# Shaping a nanobody against a PEP-utilising enzyme mobile domain

The target is a PEP-utilising enzyme mobile domain-containing protein from bacterial candidate phyla, and the sequence here may be just one domain of it.

Target sequence: MQQIKGFAGSQGSVTDIARVLLDINEIGKFEAGNILVTVSTSPQWTPIMRLASAIVTDIGGSLSHAAIVSREFGIPAVVGTKKATKTIKDGQKITVDGSKGIVYLS

Starting nanobody (VHH, 125 residues): EVQLVESGGGLVQPGGSLRLSCAASGFTSNDNYDAWFRQAPGKEREGVSGIDTEIGFIYYADSVKGRFTISSDNAKNTVYLQMNSLRPEDTAVYYCARIAEVGTVGGRPRYGLYWGKGTLVTVSS

Backbone model:
């Protein structure tokens, strides 16, 4: 079982389709309930984060925008994975364990 | 029933202007993010501009900065895209999109993404 380790950003566990977005312009491929996989988030990402079932980022820690906003929204987050955007394929079904800080592939 | 209806598309010469409108109806929340996307033949849909008046956020794609202006009229529940200095590469079907609250679960708002059917803009001599 392949996995990606990061930091626990927001507790919980969700399995759903990942969408890898490197630019906010790519919101058109995102559907409500998808898992957002990106490098980092900032306030302009907040609208798409409201649609997401979980957040995964390459950079950031427990005080990052992604972690703080995910806790506010009550959705799981794994942050600081370093390589999630390069390892996870767009459309891949993944499991985000925000309590353990682990993303499970396939 | 919620609905987004675009209008204002058409045929225009290079260097011309058009104003697109997106009329929203049936939405119960005023906490919305509205955006314009476009899709040219054979290409993926791309973001053009977005507006969230509650947090004061406006976004423009680099390709349209300085030429396009997004605005909203909350009283009419309508979002506009003023397109100036149009170029042939701006030819596309333009879609309005809205992220809006659809209800609450466990005291937390839930959001959905809604799309209009699009309006065609053709920039050609």
């Amino acid at each position: 079982m392949q996995q990606i380790k990061g930091f626990a950003g927001s507790q919980g566990s969700v399995t759903d389709i990942a969408r890898v977005l490197l630019d906010i312009n790519e919101i058109g491929k995102f559907e409500a309930g998808n898992i957002l996989v990106t490098v980092s988030t900032s306030p302009q990402w907040t609208p798409i984060m409201r649609l997401a079932s979980a957040i995964v980022t390459d950079i950031g820690g427990s005080l990052s925008h992604a972690a703080i906003v995910s806790r506010e929204f009550g959705i799981p987050a794994v942050v600081g994975t370093k390589k999630a955007t390069k390892t996870i394929k767009d459309g891949q079904k993944i499991t985000v364990d925000g309590s353990k800080g682990i993303v499970y592939l396939s | 029933e919620v609905q987004l209806v675009e209008s204002g598309g058409g045929l225009v010469q290079p260097g011309g202007s058009l104003r697109l409108s997106c009329a929203a109806s049936g939405f119960t929340s005023n906490d919305n993010y509205d955006a314009w996307f476009r899709q040219a033949p054979g290409k993926e849909r791309e973001g053009v501009s977005g507006i969230d008046t509650e947090i004061g956020f406006i976004y423009y794609a680099d390709s349209v900065k300085g030429r396009f202006t997004i605005s909203s009229d909350n009283a009419k529940n309508t979002v506009y895209l003023q397109m100036n200095s149009l170029r042939p590469e701006d030819t596309a079907v333009y879609y309005c999109a809205r992220i809006a609250e659809v209800g609450t679960v466990g005291g937390r708002p839930r959001y959905g993404l809604y799309w209009g059917k699009g309006t065609l803009v053709t920039v050609s001599s």

Numbering runs sequentially along each chain, without an antibody scheme. All structures and binding effects here are computed predictions, not measurements.

The site is largely helical. There the target presents hydrophobic residues, including Ile27, Pro43, Pro47, Ile48 and Leu51, alongside polar Gln44 and positively charged Arg50, while a loop adds Ile24 and Asn25. Each candidate carries substitutions in the nanobody and is compared with the parent sequence, meaning the best design so far.

## Around target Pro47 and Arg50

The Asp52→Tyr/Ile99→Val candidate is predicted to bind far more strongly than the starting nanobody, and it becomes the parent sequence. In CDR2, Asp52 only grazes target Arg50, whereas Tyr52 lies against target Pro47, a plausible partner for an aromatic ring. In CDR3, Val99 keeps isoleucine's contacts with target Pro47 and Leu51. Binder Tyr33 gains target Ile27 and binder Ile55 gains target Pro43 and Gln44, though framework Gly47 loses its backbone hydrogen bond to target Asn25. Broader packing may explain the gain, but neither substitution is tested alone.

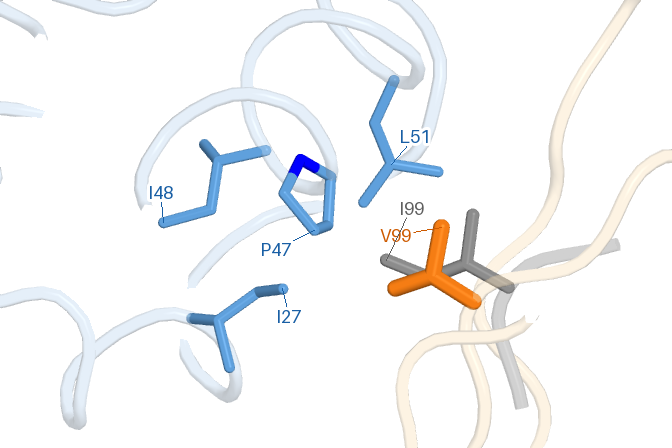
Ile99→Val beside target Ile27, Pro47, Ile48 and Leu51, with the old side chain gray, the new one orange and target residues blue. In every panel, a dashed line is a polar contact in that particular model; only those that persist from model to model count as bonds in the text.

For Asp31→Leu/Tyr111→Asp, the computed verdict is a large loss. In the parent sequence, CDR1 Asp31 forms a salt bridge with target Arg50, while CDR3 Tyr111 rests against that arginine and hydrogen-bonds to it. The candidate cannot be placed reliably, perhaps because it removes both partners at once.

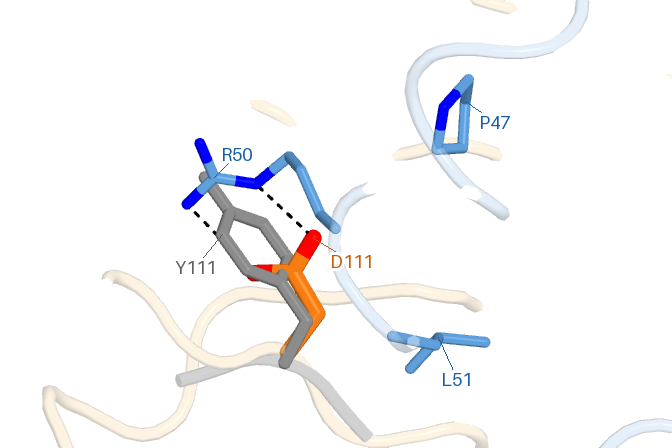
Tyr111→Asp with target Pro47, Arg50 and Leu51.

There is reason to expect that Phe57→Ala/Leu113→Tyr makes binding much weaker. Alanine strips away the CDR2 ring that covers target Ile24 and Gln44, and tyrosine adds bulk to CDR3 near target Leu51. Either could disturb the fit, and no dependable structure distinguishes the possibilities.

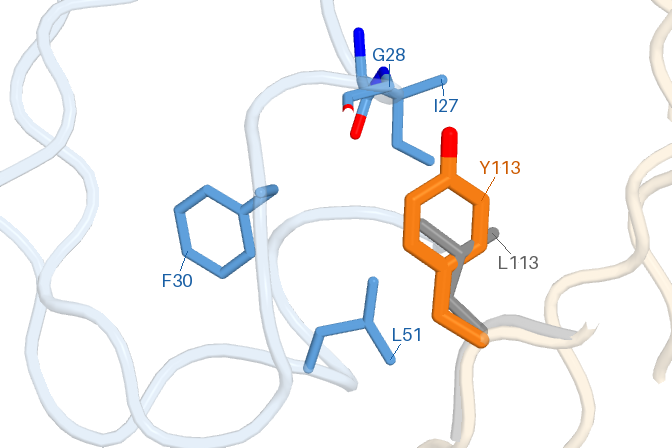
Leu113→Tyr, overlaid on the parent's pose, near target Ile27, Gly28, Phe30 and Leu51.

Phe57→Tyr/Tyr111→Trp is flagged by prediction as probably tighter, and both substitutions carry forward. Tyr57 still covers target Ile24 and Gln44. Trp111 gives up the hydrogen bond to target Arg50 but stays against it, and its broader ring may suit arginine's flat, charged end. Meanwhile, binder Tyr33 gains contact with target Ile24 as binder Tyr59 loses it.

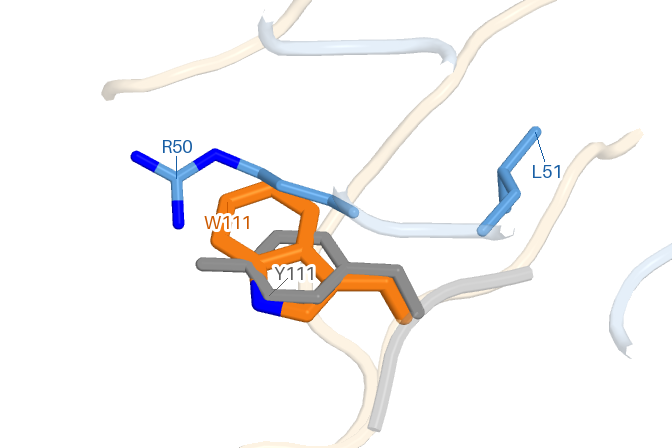
Tyr111→Trp beside target Arg50 and Leu51.

Benchmarked against the parent sequence, Asn30→Ser/Glu54→Val/Tyr59→Met/Val99→Ile ranks higher for predicted binding and takes its place. Ile99 adds target Ile48 to valine's contacts with target Pro47 and Leu51, suggesting that its extra carbon fills hydrophobic space. Met59 stays against target Asn25 without tyrosine's hydrogen bond. Binder positions 30 and 54 make no lasting contact before or after, though indirect contributions remain possible.

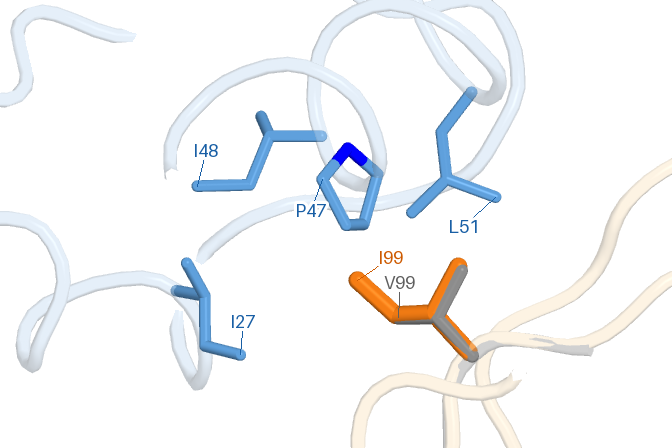
Val99→Ile among target Ile27, Pro47, Ile48 and Leu51.

Swapped into the parent sequence, Asp31→Arg/Arg108→Val severely impairs modelled binding, leaving no trustworthy complex. CDR3 Arg108 only brushes target Phe73, so the likelier cause is the charge reversal, which replaces the salt-bridge partner of target Arg50 with another positive residue.

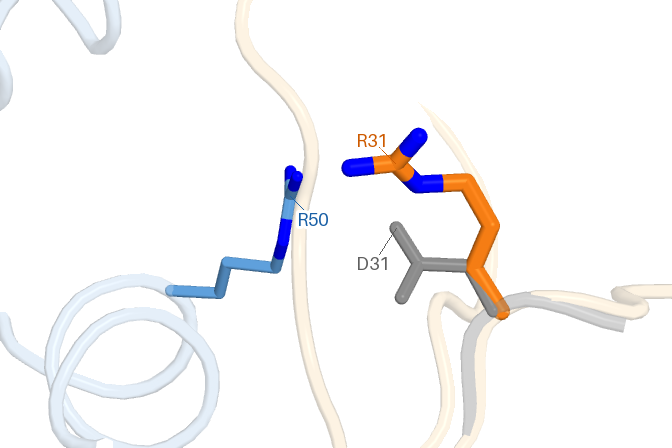
Asp31→Arg, overlaid on the parent's pose, with target Arg50.

The Asp31→Glu/Leu113→Gln candidate is a weaker predicted binder than the parent sequence. Glu31 keeps the negative charge but scarcely meets target Arg50, suggesting that the salt bridge also depends on side-chain length. Gln113 trades leucine's glancing contacts for a hydrogen bond to the backbone of target Ile27, and binder Tyr33 loses target Ile24. The new bond apparently does not cover these costs.

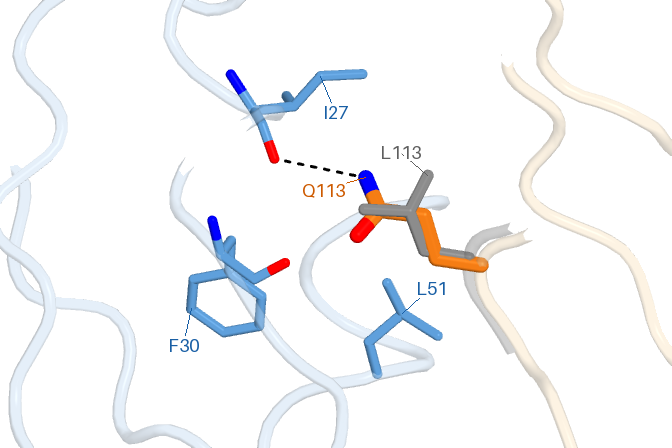
Leu113→Gln near target Ile27, Phe30 and Leu51.

## CDR2 and the neighbouring hydrophobic surface

For Ile55→Met/Ile99→Val, the predicted verdict is a loss. Met55 holds target Pro43 but lets go of target Gln44, and Val99 no longer reaches target Ile48. Binder Met59 picks up target Ile24 and binder Arg108 hydrogen-bonds to the backbone of target Phe73, yet the two isoleucines together seem to offer the better fit.

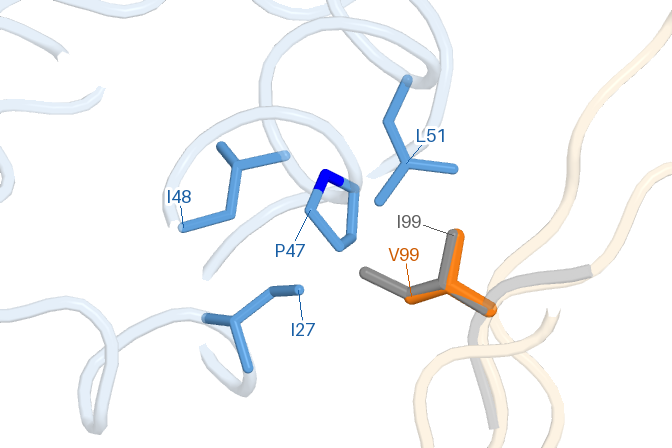
Ile99→Val with target Ile27, Pro47, Ile48 and Leu51.

Tyr52→Phe/Met59→Phe is expected to make binding far weaker. Phe52 still meets target Pro47, while Phe59 contacts target Ile24 in place of Asn25. Binder Tyr33 loses target Ile24 and Ile27, and binder Ile55 loses target Gln44. Among the contacts gained, framework Gly47 recovers its hydrogen bond to target Asn25. This partly resembles the starting interface, so the missing hydroxyl at position 52 or the new ring at 59 may alter how the nanobody sits.

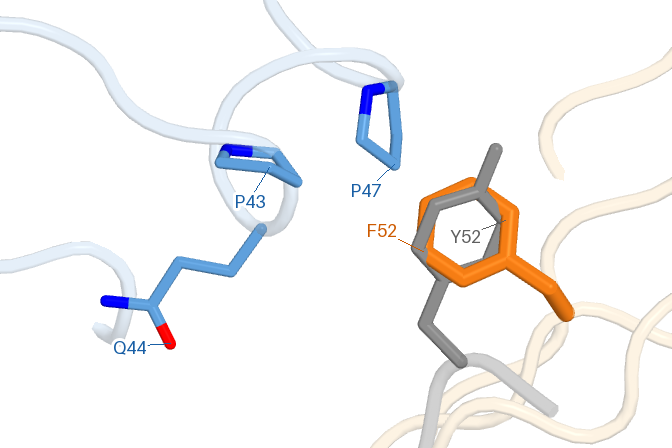
Tyr52→Phe beside target Pro43, Gln44 and Pro47.

Prediction flags Tyr33→Arg/Tyr57→Asp as probably much looser, with no credible bound arrangement. CDR1 Tyr33 spans target Ile24, Ile27 and Pro47, and binder Tyr57 covers target Ile24 and Gln44. Charged groups are costly to remove from water, and this mostly nonpolar patch probably offers little in return.

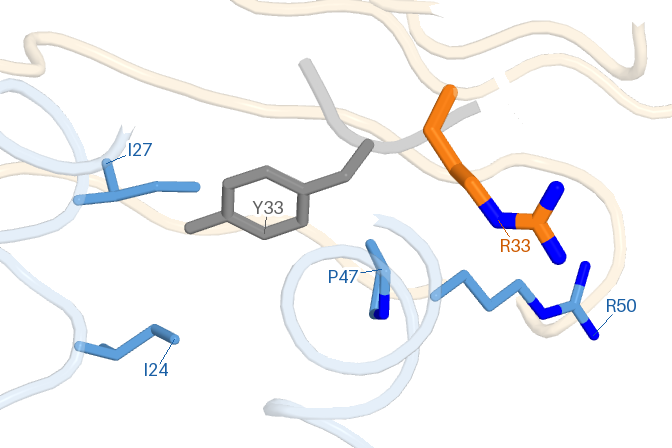
Tyr33→Arg with target Ile24, Ile27, Pro47 and Arg50.

Against the parent sequence, Tyr33→Lys/Gly112→Asp ranks far lower for computed binding, and its position on the target is uncertain. Lysine again replaces a well-connected ring with a charge. CDR3 Gly112 lightly touches target Leu51, where aspartate would introduce both bulk and charge.

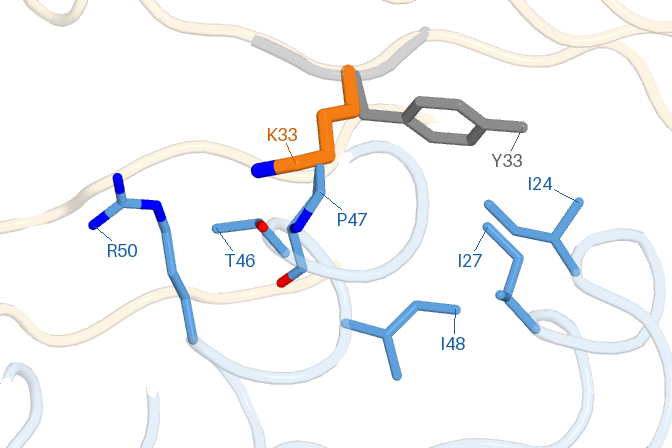
Tyr33→Lys, overlaid on the parent's pose, near target Ile24, Ile27, Pro47 and Arg50.

Introducing Val54→Glu/Tyr57→Phe/Met59→Tyr/Trp111→Tyr impairs predicted binding. Of these four restored residues, Glu54 makes no stable contact, Phe57 keeps tyrosine's partners, Tyr59 adds target Ile24, and Tyr111 regains the hydrogen bond to target Arg50. Elsewhere, binder Tyr33 loses target Ile24, and binder Ile99 exchanges target Ile48 for Ile27. Such mixed changes do not clearly explain the decline.

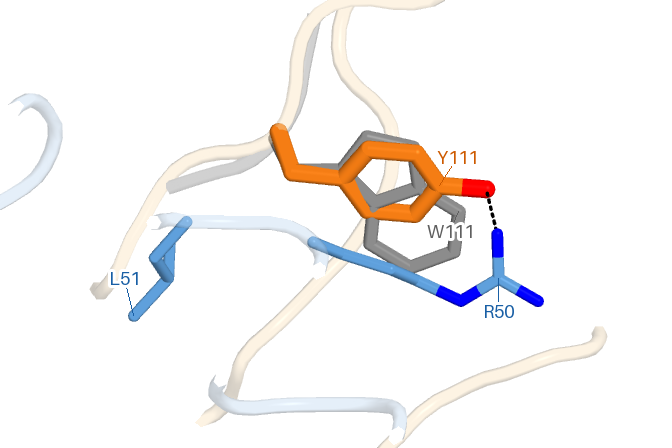
Trp111→Tyr beside target Arg50 and Leu51.

## From target Ile24 to Leu51

The Tyr57→Met/Leu113→Trp candidate is predicted to bind about as well as the parent sequence, which is retained. Where leucine makes only faint contact, Trp113 settles against target Ile27 and Leu51 and hydrogen-bonds to the backbone of target Phe30. Met57 keeps target Gln44 but loses target Ile24. Amid other shifts, binder Tyr33, Phe37 and Ile99 each lose a partner, so gains and losses may cancel.

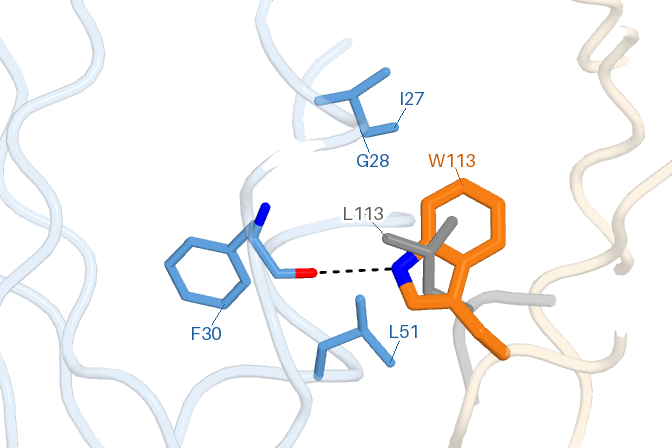
Leu113→Trp with target Ile27, Gly28, Phe30 and Leu51.

For Tyr33→Arg/Tyr52→Arg/Ile55→Leu/Gly112→Asn, the modelled verdict is a heavy loss, without a reliable structure. Both tyrosines on target Pro47 become positive residues near target Arg50, which could combine lost packing with repulsion. Reshaping binder positions 55 and 112 may add to the damage.

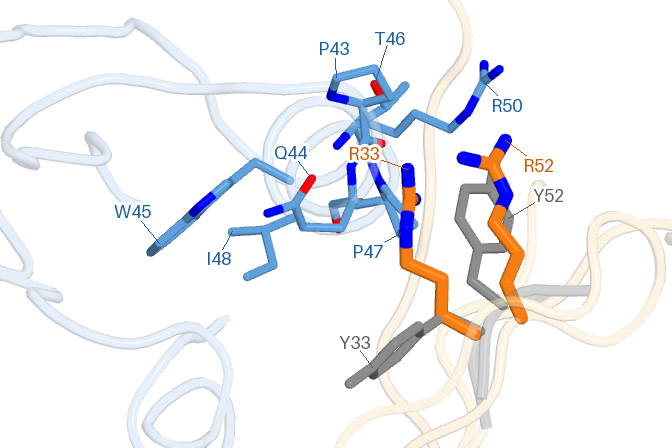
Tyr33→Arg and Tyr52→Arg, overlaid on the parent's pose, near target Pro43, Gln44, Pro47 and Arg50.

There is reason to expect weaker binding from Tyr57→Phe/Met59→Tyr/Val105→Glu/Trp111→Tyr. Tyr59 and Tyr111 hydrogen-bond to target Asn25 and Arg50 respectively, Phe57 keeps its packing, and CDR3 position 105 has no regular contact either way. Binder Tyr33, however, loses target Ile24 and Ile27. That packing may be worth more than the added hydrogen bonds.

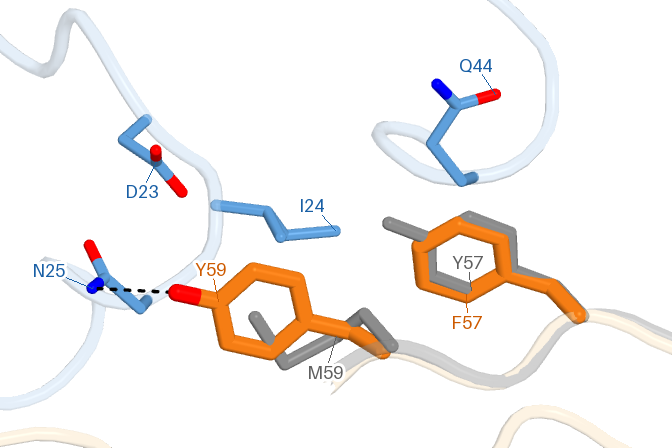
Met59→Tyr and Tyr57→Phe with target Asp23, Ile24, Asn25 and Gln44.

Ile99→Trp/Arg108→Tyr is flagged as probably far looser in the prediction, and no convincing complex emerges. Binder Ile99 nestles among target Pro47, Ile48 and Leu51, where tryptophan may be too large. Binder Arg108 merely skims target Phe73, although its replacement could also matter.

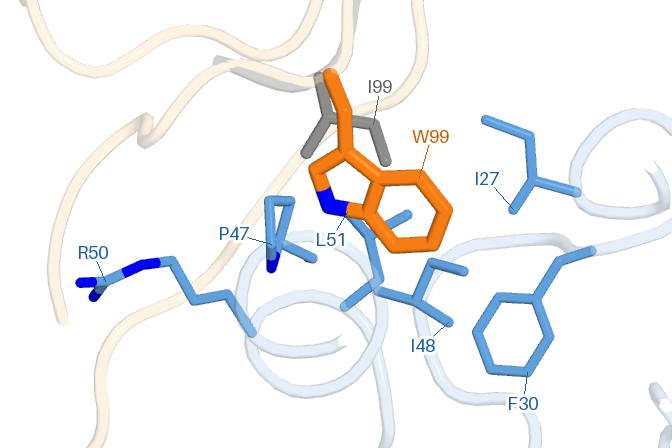
Ile99→Trp, overlaid on the parent's pose, among target Ile27, Pro47, Ile48 and Leu51.

Compared with the parent sequence, Tyr33→Asp/Gly112→Asp ranks much lower for predicted binding and cannot be positioned with confidence. It puts acids where the binder meets target Ile24, Ile27, Pro47 and Leu51. Charge of either sign seems unwelcome at binder position 33, though it always arrives with other substitutions.

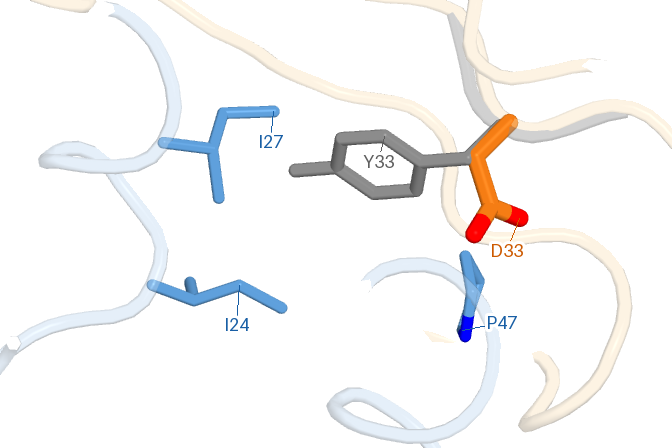
Tyr33→Asp, overlaid on the parent's pose, with target Ile24, Ile27 and Pro47.

Swapping in Tyr52→Leu/Ile55→Leu/Tyr57→His/Arg108→Thr sharply impairs computed binding. Leu52 still touches target Pro47, but Leu55, His57 and Thr108 make no sustained contact. Binder Met59 shifts from target Asn25 to Ile24 and Gln44, apparently too little to replace the CDR2 packing supplied by Ile55 and Tyr57.

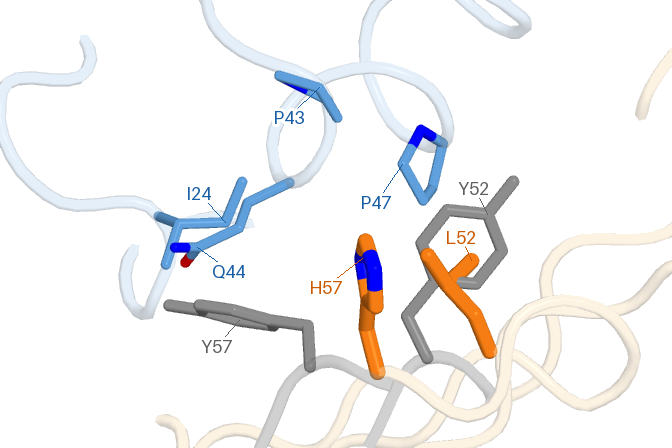
Tyr52→Leu and Tyr57→His near target Ile24, Pro43, Gln44 and Pro47.

The Asp31→Ile/Ile99→Met candidate is predicted to be a far weaker binder, with no well-defined placement. Ile31 cannot form the salt bridge to target Arg50, and flexible methionine may fit target Pro47, Ile48 and Leu51 less snugly than branched isoleucine.

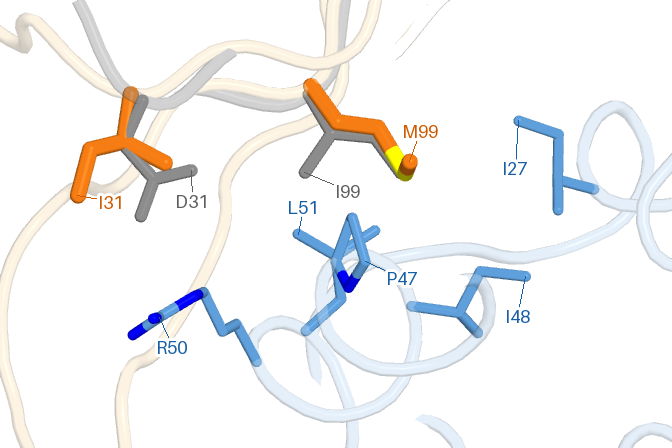
Ile99→Met and Asp31→Ile, overlaid on the parent's pose, with target Ile27, Pro47, Ile48, Arg50 and Leu51.

## The interface as a whole

The best design overall carries Asn30→Ser/Asp52→Tyr/Glu54→Val/Phe57→Tyr/Tyr59→Met/Tyr111→Trp, with position 99 back at its original isoleucine. Its interface is modelled with confidence, and its predicted binding is far better than that of the starting nanobody.

Final sequence: EVQLVESGGGLVQPGGSLRLSCAASGFTSSDNYDAWFRQAPGKEREGVSGIYTVIGYIMYADSVKGRFTISSDNAKNTVYLQMNSLRPEDTAVYYCARIAEVGTVGGRPRWGLYWGKGTLVTVSS

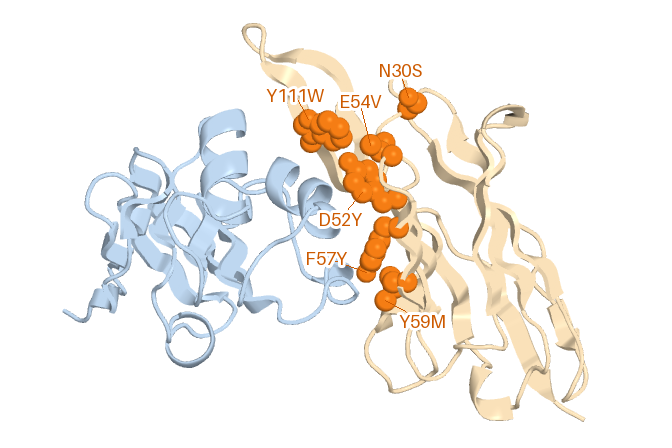
The final complex, with the target pale blue, the binder pale orange and side chains that differ from the start as orange spheres.

The predictions favor a binder that covers the target's nonpolar surface with aromatic and branched side chains. Binder Tyr33 spans target Ile24, Ile27 and Pro47, with binder Tyr52 joining it on the proline. Binder Ile99 appears well sized for target Pro47, Ile48 and Leu51. In CDR2, Ile55 and Tyr57 together cover target Pro43, Gln44 and Ile24, and Met59 rests on target Asn25. Framework Phe37 and Trp115 lie against target Gly28. At target Arg50, the favored partners are a short acid, Asp31, and a broad ring, Trp111.

The predictions disfavor replacing binder Asp31, even with glutamate, placing charge at binder position 33, crowding positions 99 or 112, and giving up CDR2 packing. Added hydrogen bonds do not reliably make up for lost packing. Because every candidate combines substitutions, these preferences for individual positions remain inferences.